A protein surface made of strands and loops poses a chemical problem for any binder: nonpolar side chains are best hidden from water, yet backbone groups and charges that lose their water need new partners. The target here is a dioxygenase from Pseudomonadota, possibly a single domain of it, and the binder is a nanobody. All structures and outcomes come from a computer model, and real binding could differ.

Target: MADLVLVLPSGRELELPYLGEPPHGDSFHSLTIDGAPLPGYLWGSHFVSTADSRYLAGDWMAEKFERKTIVIDISARRYLVLPKRVPGIRFHGLTLLGDGQRQIEGFEIEDSQGWMAF

Starting nanobody: QVQLQESGGGLVQAGGSLRLSCAASGNDVSNLYVGWYRQAPGKERELVASISSIGKTNYADSVKGRFTISRDNAKNTVYLQMNSLKPEDTAVYYCAANLANEVIIKIRGLLDFDYWGQGTQVTVSS

The two are predicted to dock like this:
Amino acid sequence: MADLVLVLPSGRELELPYLGEPPHGDSFHSLTIDGAPLPGYLWGSHFVSTADSRYLAGDWMAEKFERKTIVIDISARRYLVLPKRVPGIRFHGLTLLGDGQRQIEGFEIEDSQGWMAF
Amino acid sequence: QVQLQESGGGLVQAGGSLRLSCAASGNDVSNLYVGWYRQAPGKERELVASISSIGKTNYADSVKGRFTISRDNAKNTVYLQMNSLKPEDTAVYYCAANLANEVIIKIRGLLDFDYWGQGTQVTVSS
């Protein structure tokens, strides 16, 4: 059980302090960007980023036992929580895809979406 | 799947030089973040040098000025040029890589690369 550091494609490092672990799962961590804490917790160690390192996605939870997928716009310090967890995530350009999804089935990042600031 | 194969290890006198090669297959090396690691007997594996997909290099303090990492996209190969070798450079050297657009996890200062070669022995005699 340890702190994580995420190394983004740009070489930027994000520190994820260890906070604990649920009875049946991996560790969860916090994230602070430029002094501003992200609400909720980042779960596990599977994260993906866009090539420009602007967007980060991974498993997230507000409650310790219900996991969802979060997309974080690092440069604007805003985030989206998708309605359901997307397993096996990867980015294709600005489209977040899960296991077995074709591009048209993915979540396309758009500026007009319901971003939450932090 | 990315596969990595190291070559170029061997026995060399102190002060000598070797060049290690890491041949990649399954993806273009220009799409990879590649690192060289080494592990001496009874010691933990340590990062020696790395090169990003855009050519940014990084070196451990113990090898700065003596080792050079480089990439040849046409041969799909990453090199580690090792000059002024010392007995303490004796180790098994491993090539490791991630896809360039993936997030790499670092735990206790160690990078968790997804793809690893089998290793090549470097022995520096006094």

Residues are numbered sequentially along each chain, without an antibody numbering scheme. Every mutation is in the nanobody, and each mutant is compared with the working design, the best so far. Initially this is the starting nanobody, which the model cannot place reliably on the target.

## Mutant 1

What does Glu102Arg+Lys106Asn, in the CDR3 loop, do? The predicted effect is negative. One mutation reverses a charge and the other removes one, but binding geometry is uncertain before and after, so no contact explains the decline.

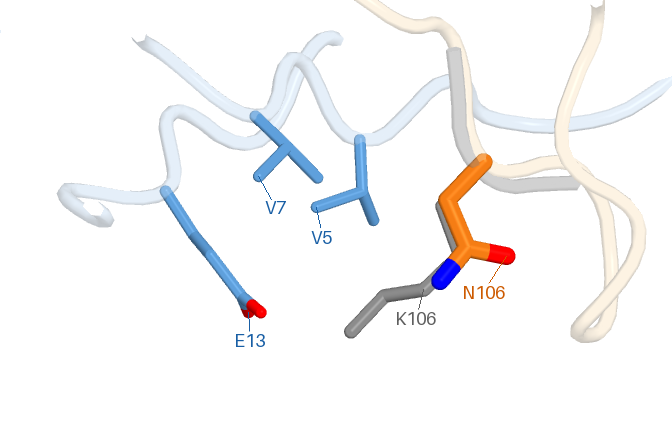
Lys106Asn with target Val5, Val7 and Glu13, showing the old side chain in gray, the new in orange and target residues in blue. Throughout, dashed lines are the polar contacts of just the one model drawn; the text follows the consensus of the predictions, so the two can differ.

## Mutant 2

How does Ile105Leu+Lys106Ser fare? Predicted affinity falls. Leucine shifts a branch point, while serine replaces a long, positive side chain with a short, neutral one. Both mutants so far give up Lys106, a hint that it matters, though neither isolates it or docks convincingly.

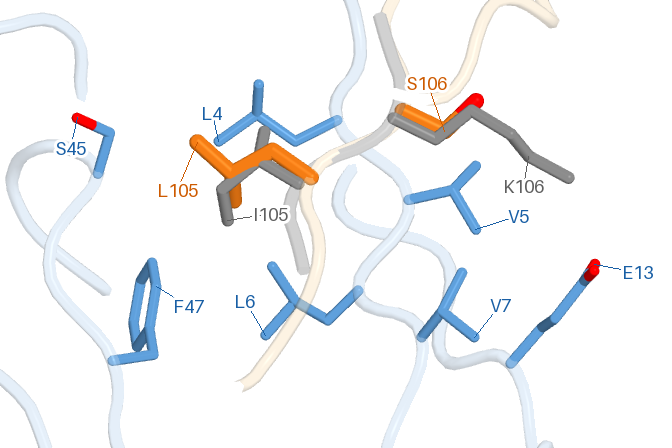
Ile105Leu+Lys106Ser with target Val5, Val7, Glu13, Ser45 and Phe47.

## Mutant 3

What follows from Asn101Tyr+Glu102Phe? The pair is predicted to destabilize the complex. Aromatic rings offer CDR3 more surface to bury than the polar groups they replace, but the nanobody still finds no dependable placement.

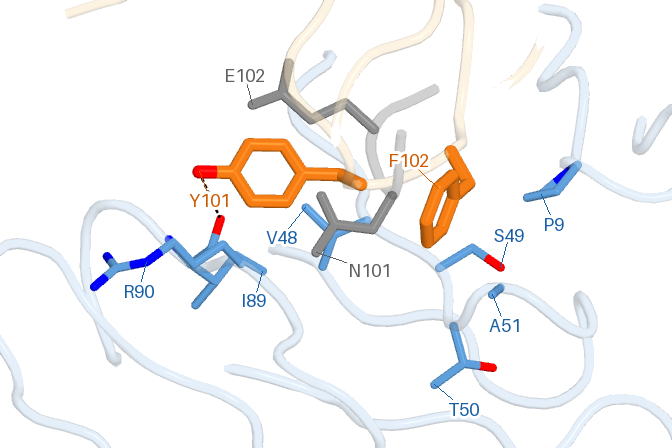
Asn101Tyr+Glu102Phe with target Pro9, Val48, Ser49 and Arg90, the old binder laid onto the new pose.

## Mutant 4

What happens with Glu102Ser+Ile104Val? Predicted affinity is essentially unchanged. Both side chains shrink and a negative charge goes, without settling where the nanobody sits. The starting sequence remains the working design.

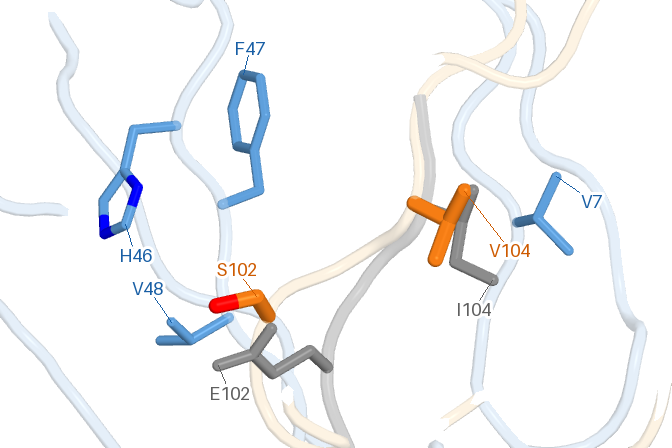
Glu102Ser+Ile104Val with target Val7, His46, Phe47 and Val48.

## Mutant 5

What is the effect of Thr57Ile+Ile105Leu? Predicted affinity rises, and both mutations are carried forward. A credible complex now appears, with Leu105 resting against target Ser45. Ile57, in CDR2, makes no lasting contact, and the credit cannot be divided between them.

In this complex, nanobody Ile104 and Lys106 form backbone hydrogen bonds with target Val7 and Val5, respectively, as a strand does when it joins the edge of a sheet. Lys106 also lies against both valines and forms a salt bridge with target Glu13.

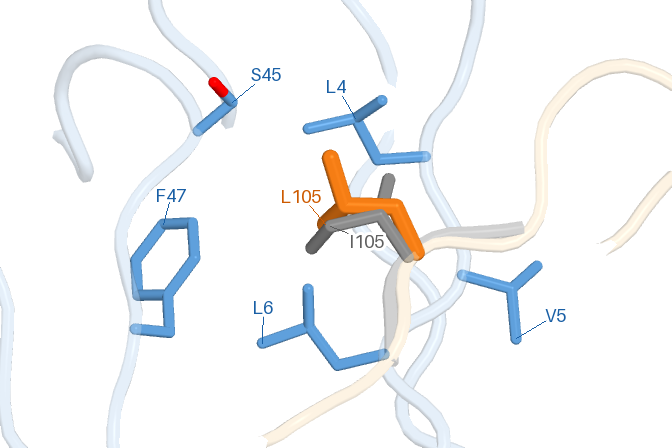
Ile105Leu with target Leu4, Leu6, Ser45 and Phe47.

## Mutant 6

How does the complex respond to Ile104Val+Lys106Arg? The predicted effect is strongly negative. Both residues that paired with the target's strand are changed, and the model can no longer position the nanobody with confidence. Arginine keeps the charge, but its broad guanidinium group may fit less well between the valines and Glu13. The smaller Val104 could also be responsible.

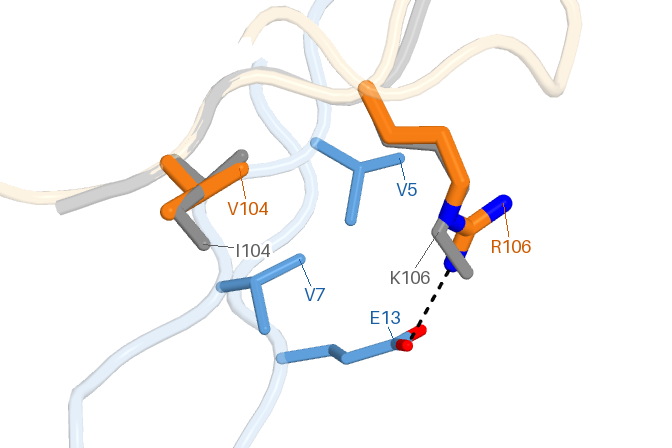
Ile104Val+Lys106Arg with target Val5, Val7 and Glu13.

## Mutant 7

What does Ile54Val+Ile104Trp bring? It is predicted to stabilize the complex and becomes the working design. Trp104 keeps the backbone hydrogen bond to target Val7 and adds nonpolar contact with that residue, plausibly because the broad indole ring covers more than isoleucine can. In CDR2, Val54 loses the faint contact Ile54 had with target Ser10, and elsewhere Lys106 stops resting against target Val5. Tryptophan is the likelier contributor, though this pair cannot prove it.

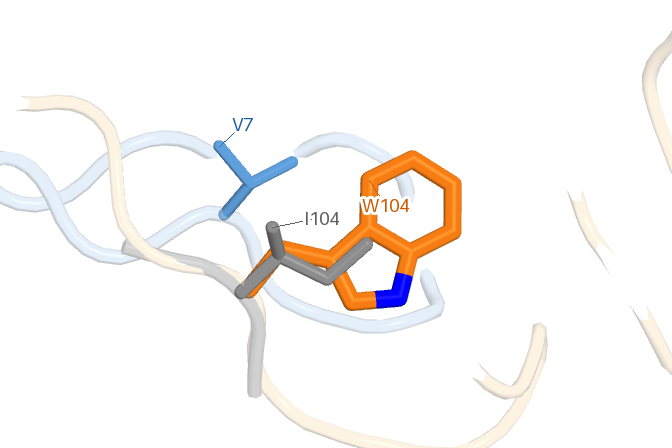
Ile104Trp with target Val7.

## Mutant 8

What does Trp104Thr do on its own? Predicted affinity falls sharply. The backbone hydrogen bond to target Val7 survives, but the small, polar threonine loses the side-chain contact. Nanobody Tyr33 now meets Val7, and Asn101 gains hydrogen bonds to the backbone of target Ser49 and Phe91, without making up the loss. This single mutation suggests that position 104 contributes more than its backbone.

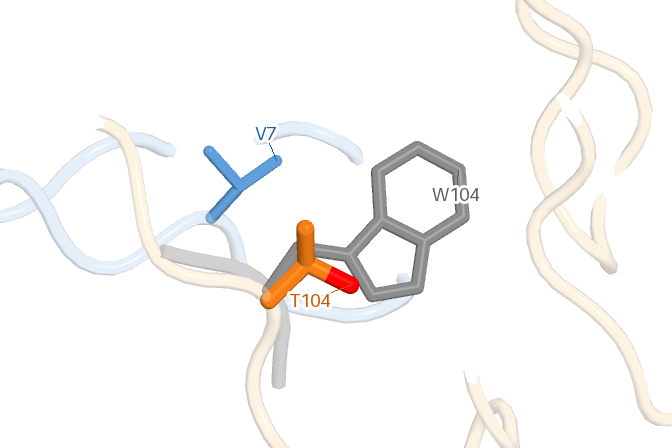
Trp104Thr with target Val7.

## Mutant 9

How does Asn101His+Arg108Tyr compare? The predicted effect is markedly negative. His101 grazes target Pro9, as asparagine did, and also Ser49. Tyr108 lies against target Ala2 just as arginine did, and Lys106 regains Val5. These contacts do not explain the drop, for which the lost charge at 108 or the ring at 101 are possible causes.

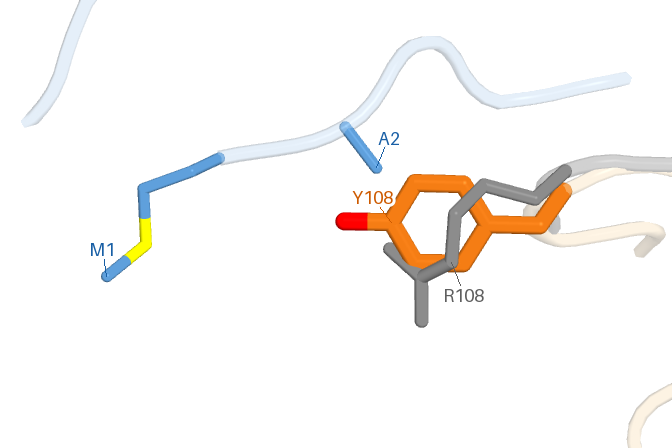
Arg108Tyr with target Met1 and Ala2.

## Mutant 10

What comes of Ser53His, in CDR2? Predicted affinity rises, so His53 joins the working design. Neither serine nor histidine touches the target consistently, although Lys106 recovers its contact with target Val5. The larger side chain may act indirectly, perhaps by supporting CDR3, but the contacts leave the cause open.

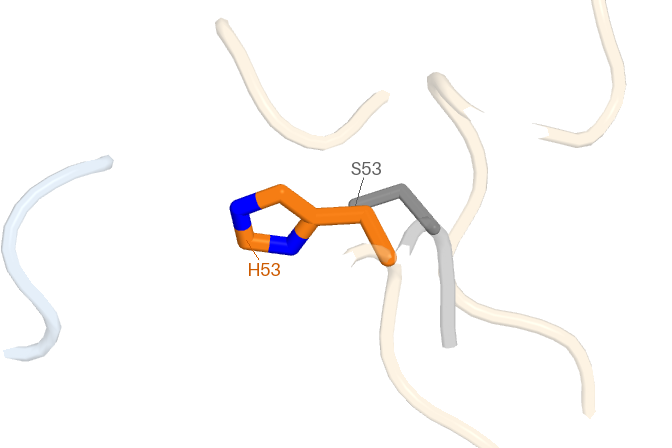
Ser53His, with no target residue close enough to be drawn.

## Mutant 11

What happens when Ile57Thr+Trp104Ile restores two starting residues? The combination is predicted to destabilize the complex greatly. Ile104 keeps the backbone hydrogen bond to target Val7 but loses tryptophan's side-chain contact, and a renewed contact between Leu105 and target Ser45 does not compensate. This agrees with Trp104Thr, although position 57, which stays off the interface, could share the blame.

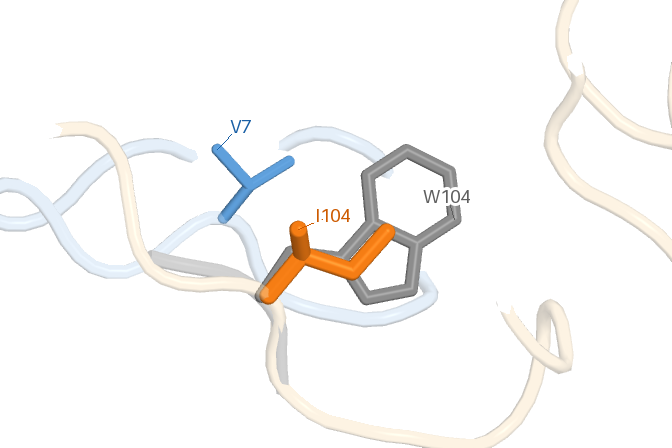
Trp104Ile with target Val7.

## Mutant 12

What is the result of Asn101Trp+Trp104Met? Predicted affinity falls steeply. The contacts offer little explanation: Met104 keeps both the hydrogen bond and the nonpolar contact with target Val7, Trp101 only skims Pro9 and Ser49 as asparagine did, and Leu105 gains Ser45. A flexible methionine may be a poor substitute for a rigid ring, or the bulk at 101 may strain the loop.

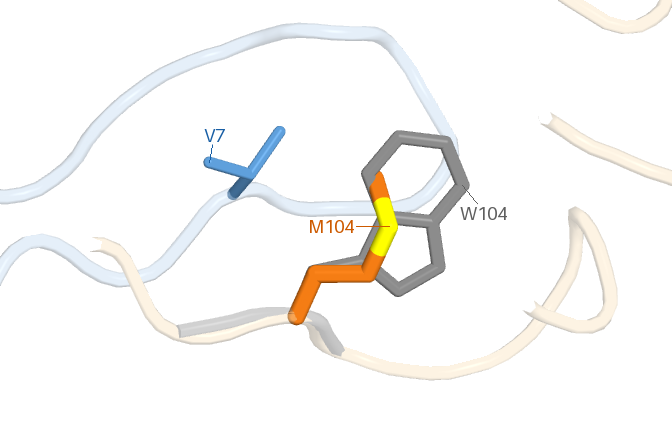
Trp104Met with target Val7.

## Mutant 13

Where does Glu102Phe+Val103Tyr lead? The predicted effect is severely negative, and the docking becomes unreliable. In the working design, Glu102 only brushes target Val7 and Pro9, whereas Val103 nestles among target Leu6, Leu8, Phe47, Val48 and Ser49. Tyrosine is probably too large for that mostly nonpolar pocket, though Phe102 may contribute.

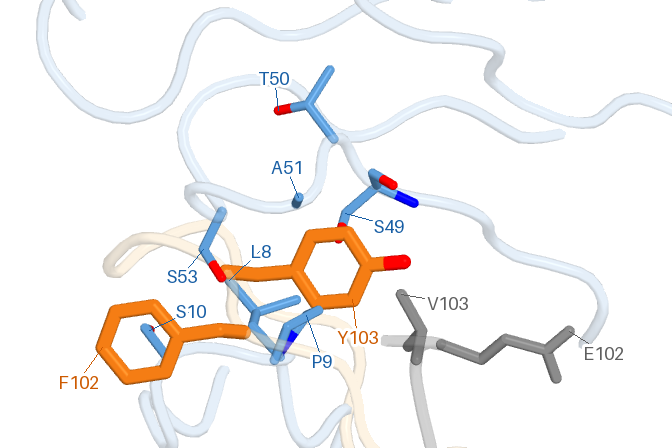
Glu102Phe+Val103Tyr with target Leu8, Pro9, Ser49 and Thr50, the mutant laid onto the earlier design's pose.

## Mutant 14

How does Val103Leu+Ile107Ser perform? It is predicted to destabilize the complex substantially, leaving no trustworthy arrangement of the chains. Leucine is longer than valine and lacks its strand-favoring beta branch, so it may suit the pocket less well. Serine removes the hydrocarbon that Ile107 sets against target Leu4. Either mutation could account for the result.

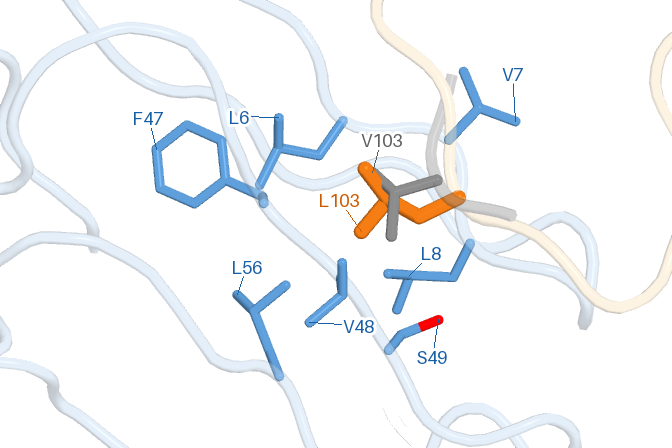
Val103Leu with target Leu6, Leu8, Phe47, Val48 and Ser49.

## Mutant 15

What does Asn101Ile+Ile107Ala change? Predicted affinity falls a long way, and the binding mode again becomes uncertain. Alanine is nonpolar but probably too short to cover target Leu4. Ile101 also replaces a polar residue that lightly touched target Pro9 and Ser49, so the causes remain mixed.

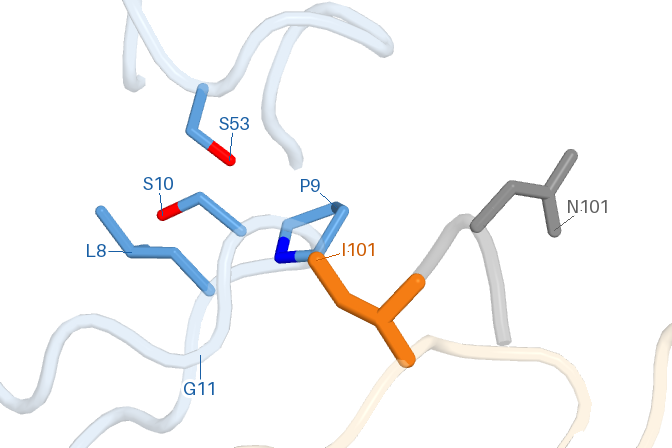
Asn101Ile with target Leu8, Pro9 and Ser10, the mutant laid onto the earlier design's pose.

## Mutant 16

What does Ile107Asn do alone? The predicted effect is strongly negative, and the model loses its clear placement of the nanobody. Asparagine is near isoleucine in size, but its amide is a poor partner for target Leu4. Together with the serine and alanine mutants, this suggests that position 107 needs a sizeable nonpolar side chain.

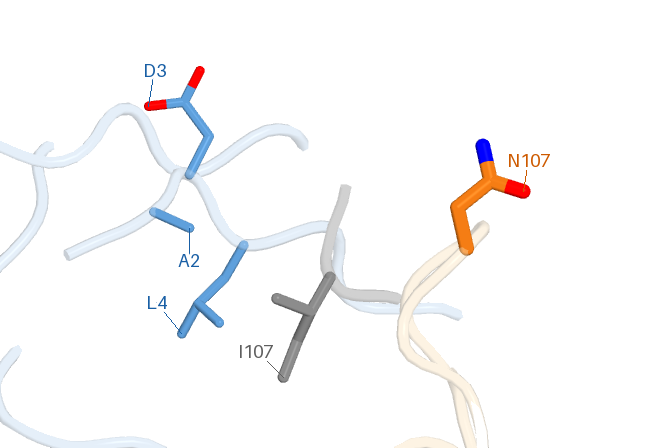
Ile107Asn with target Ala2, Asp3 and Leu4, the mutant laid onto the earlier design's pose.

## The complex as a whole

The best design overall is mutant 10, carrying Ser53His+Ile54Val+Thr57Ile+Ile104Trp+Ile105Leu. Its predicted affinity is far above that of the starting nanobody, though the modelled interface is only moderately certain.

Final nanobody: QVQLQESGGGLVQAGGSLRLSCAASGNDVSNLYVGWYRQAPGKERELVASISHVGKINYADSVKGRFTISRDNAKNTVYLQMNSLKPEDTAVYYCAANLANEVWLKIRGLLDFDYWGQGTQVTVSS

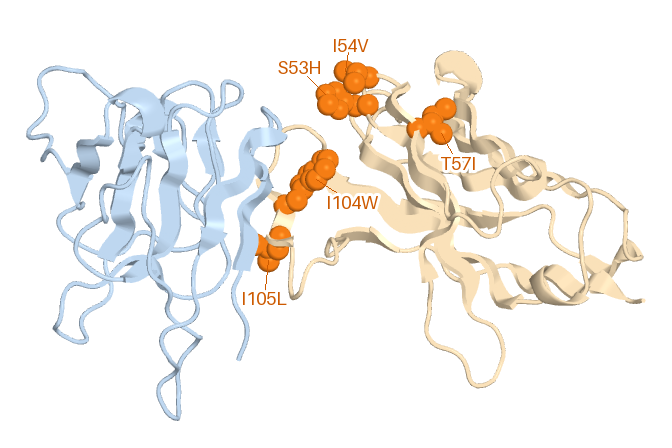
The whole final complex, with the target in pale blue, the binder in pale orange and side chains that differ from the start as orange spheres.

## What this target wants

The predictions favor a CDR3 that runs alongside the target's N-terminal strand, with backbone hydrogen bonds from nanobody positions 104 and 106 to target Val7 and Val5. Position 103 appears to need a compact, branched side chain, valine, for the pocket lined by target Leu6, Leu8, Phe47, Val48 and Ser49. At 104 they favor a broad aromatic, tryptophan, over target Val7. At 106 they favor lysine, whose hydrocarbon stem covers target Val5 and Val7 while its charge meets Glu13. At 107 they favor isoleucine against target Leu4. The evidence is firmest for 104 and 107, which were each changed alone.

The predictions also favor retaining His53, Val54, Ile57 and Leu105, although none is a main contact and only His53 was tested singly. They argue against small or polar residues at 104 and 107 and, on the weaker evidence of paired mutations, against enlarging Val103, replacing Lys106 even with arginine, or putting rings or hydrophobic bulk at 101.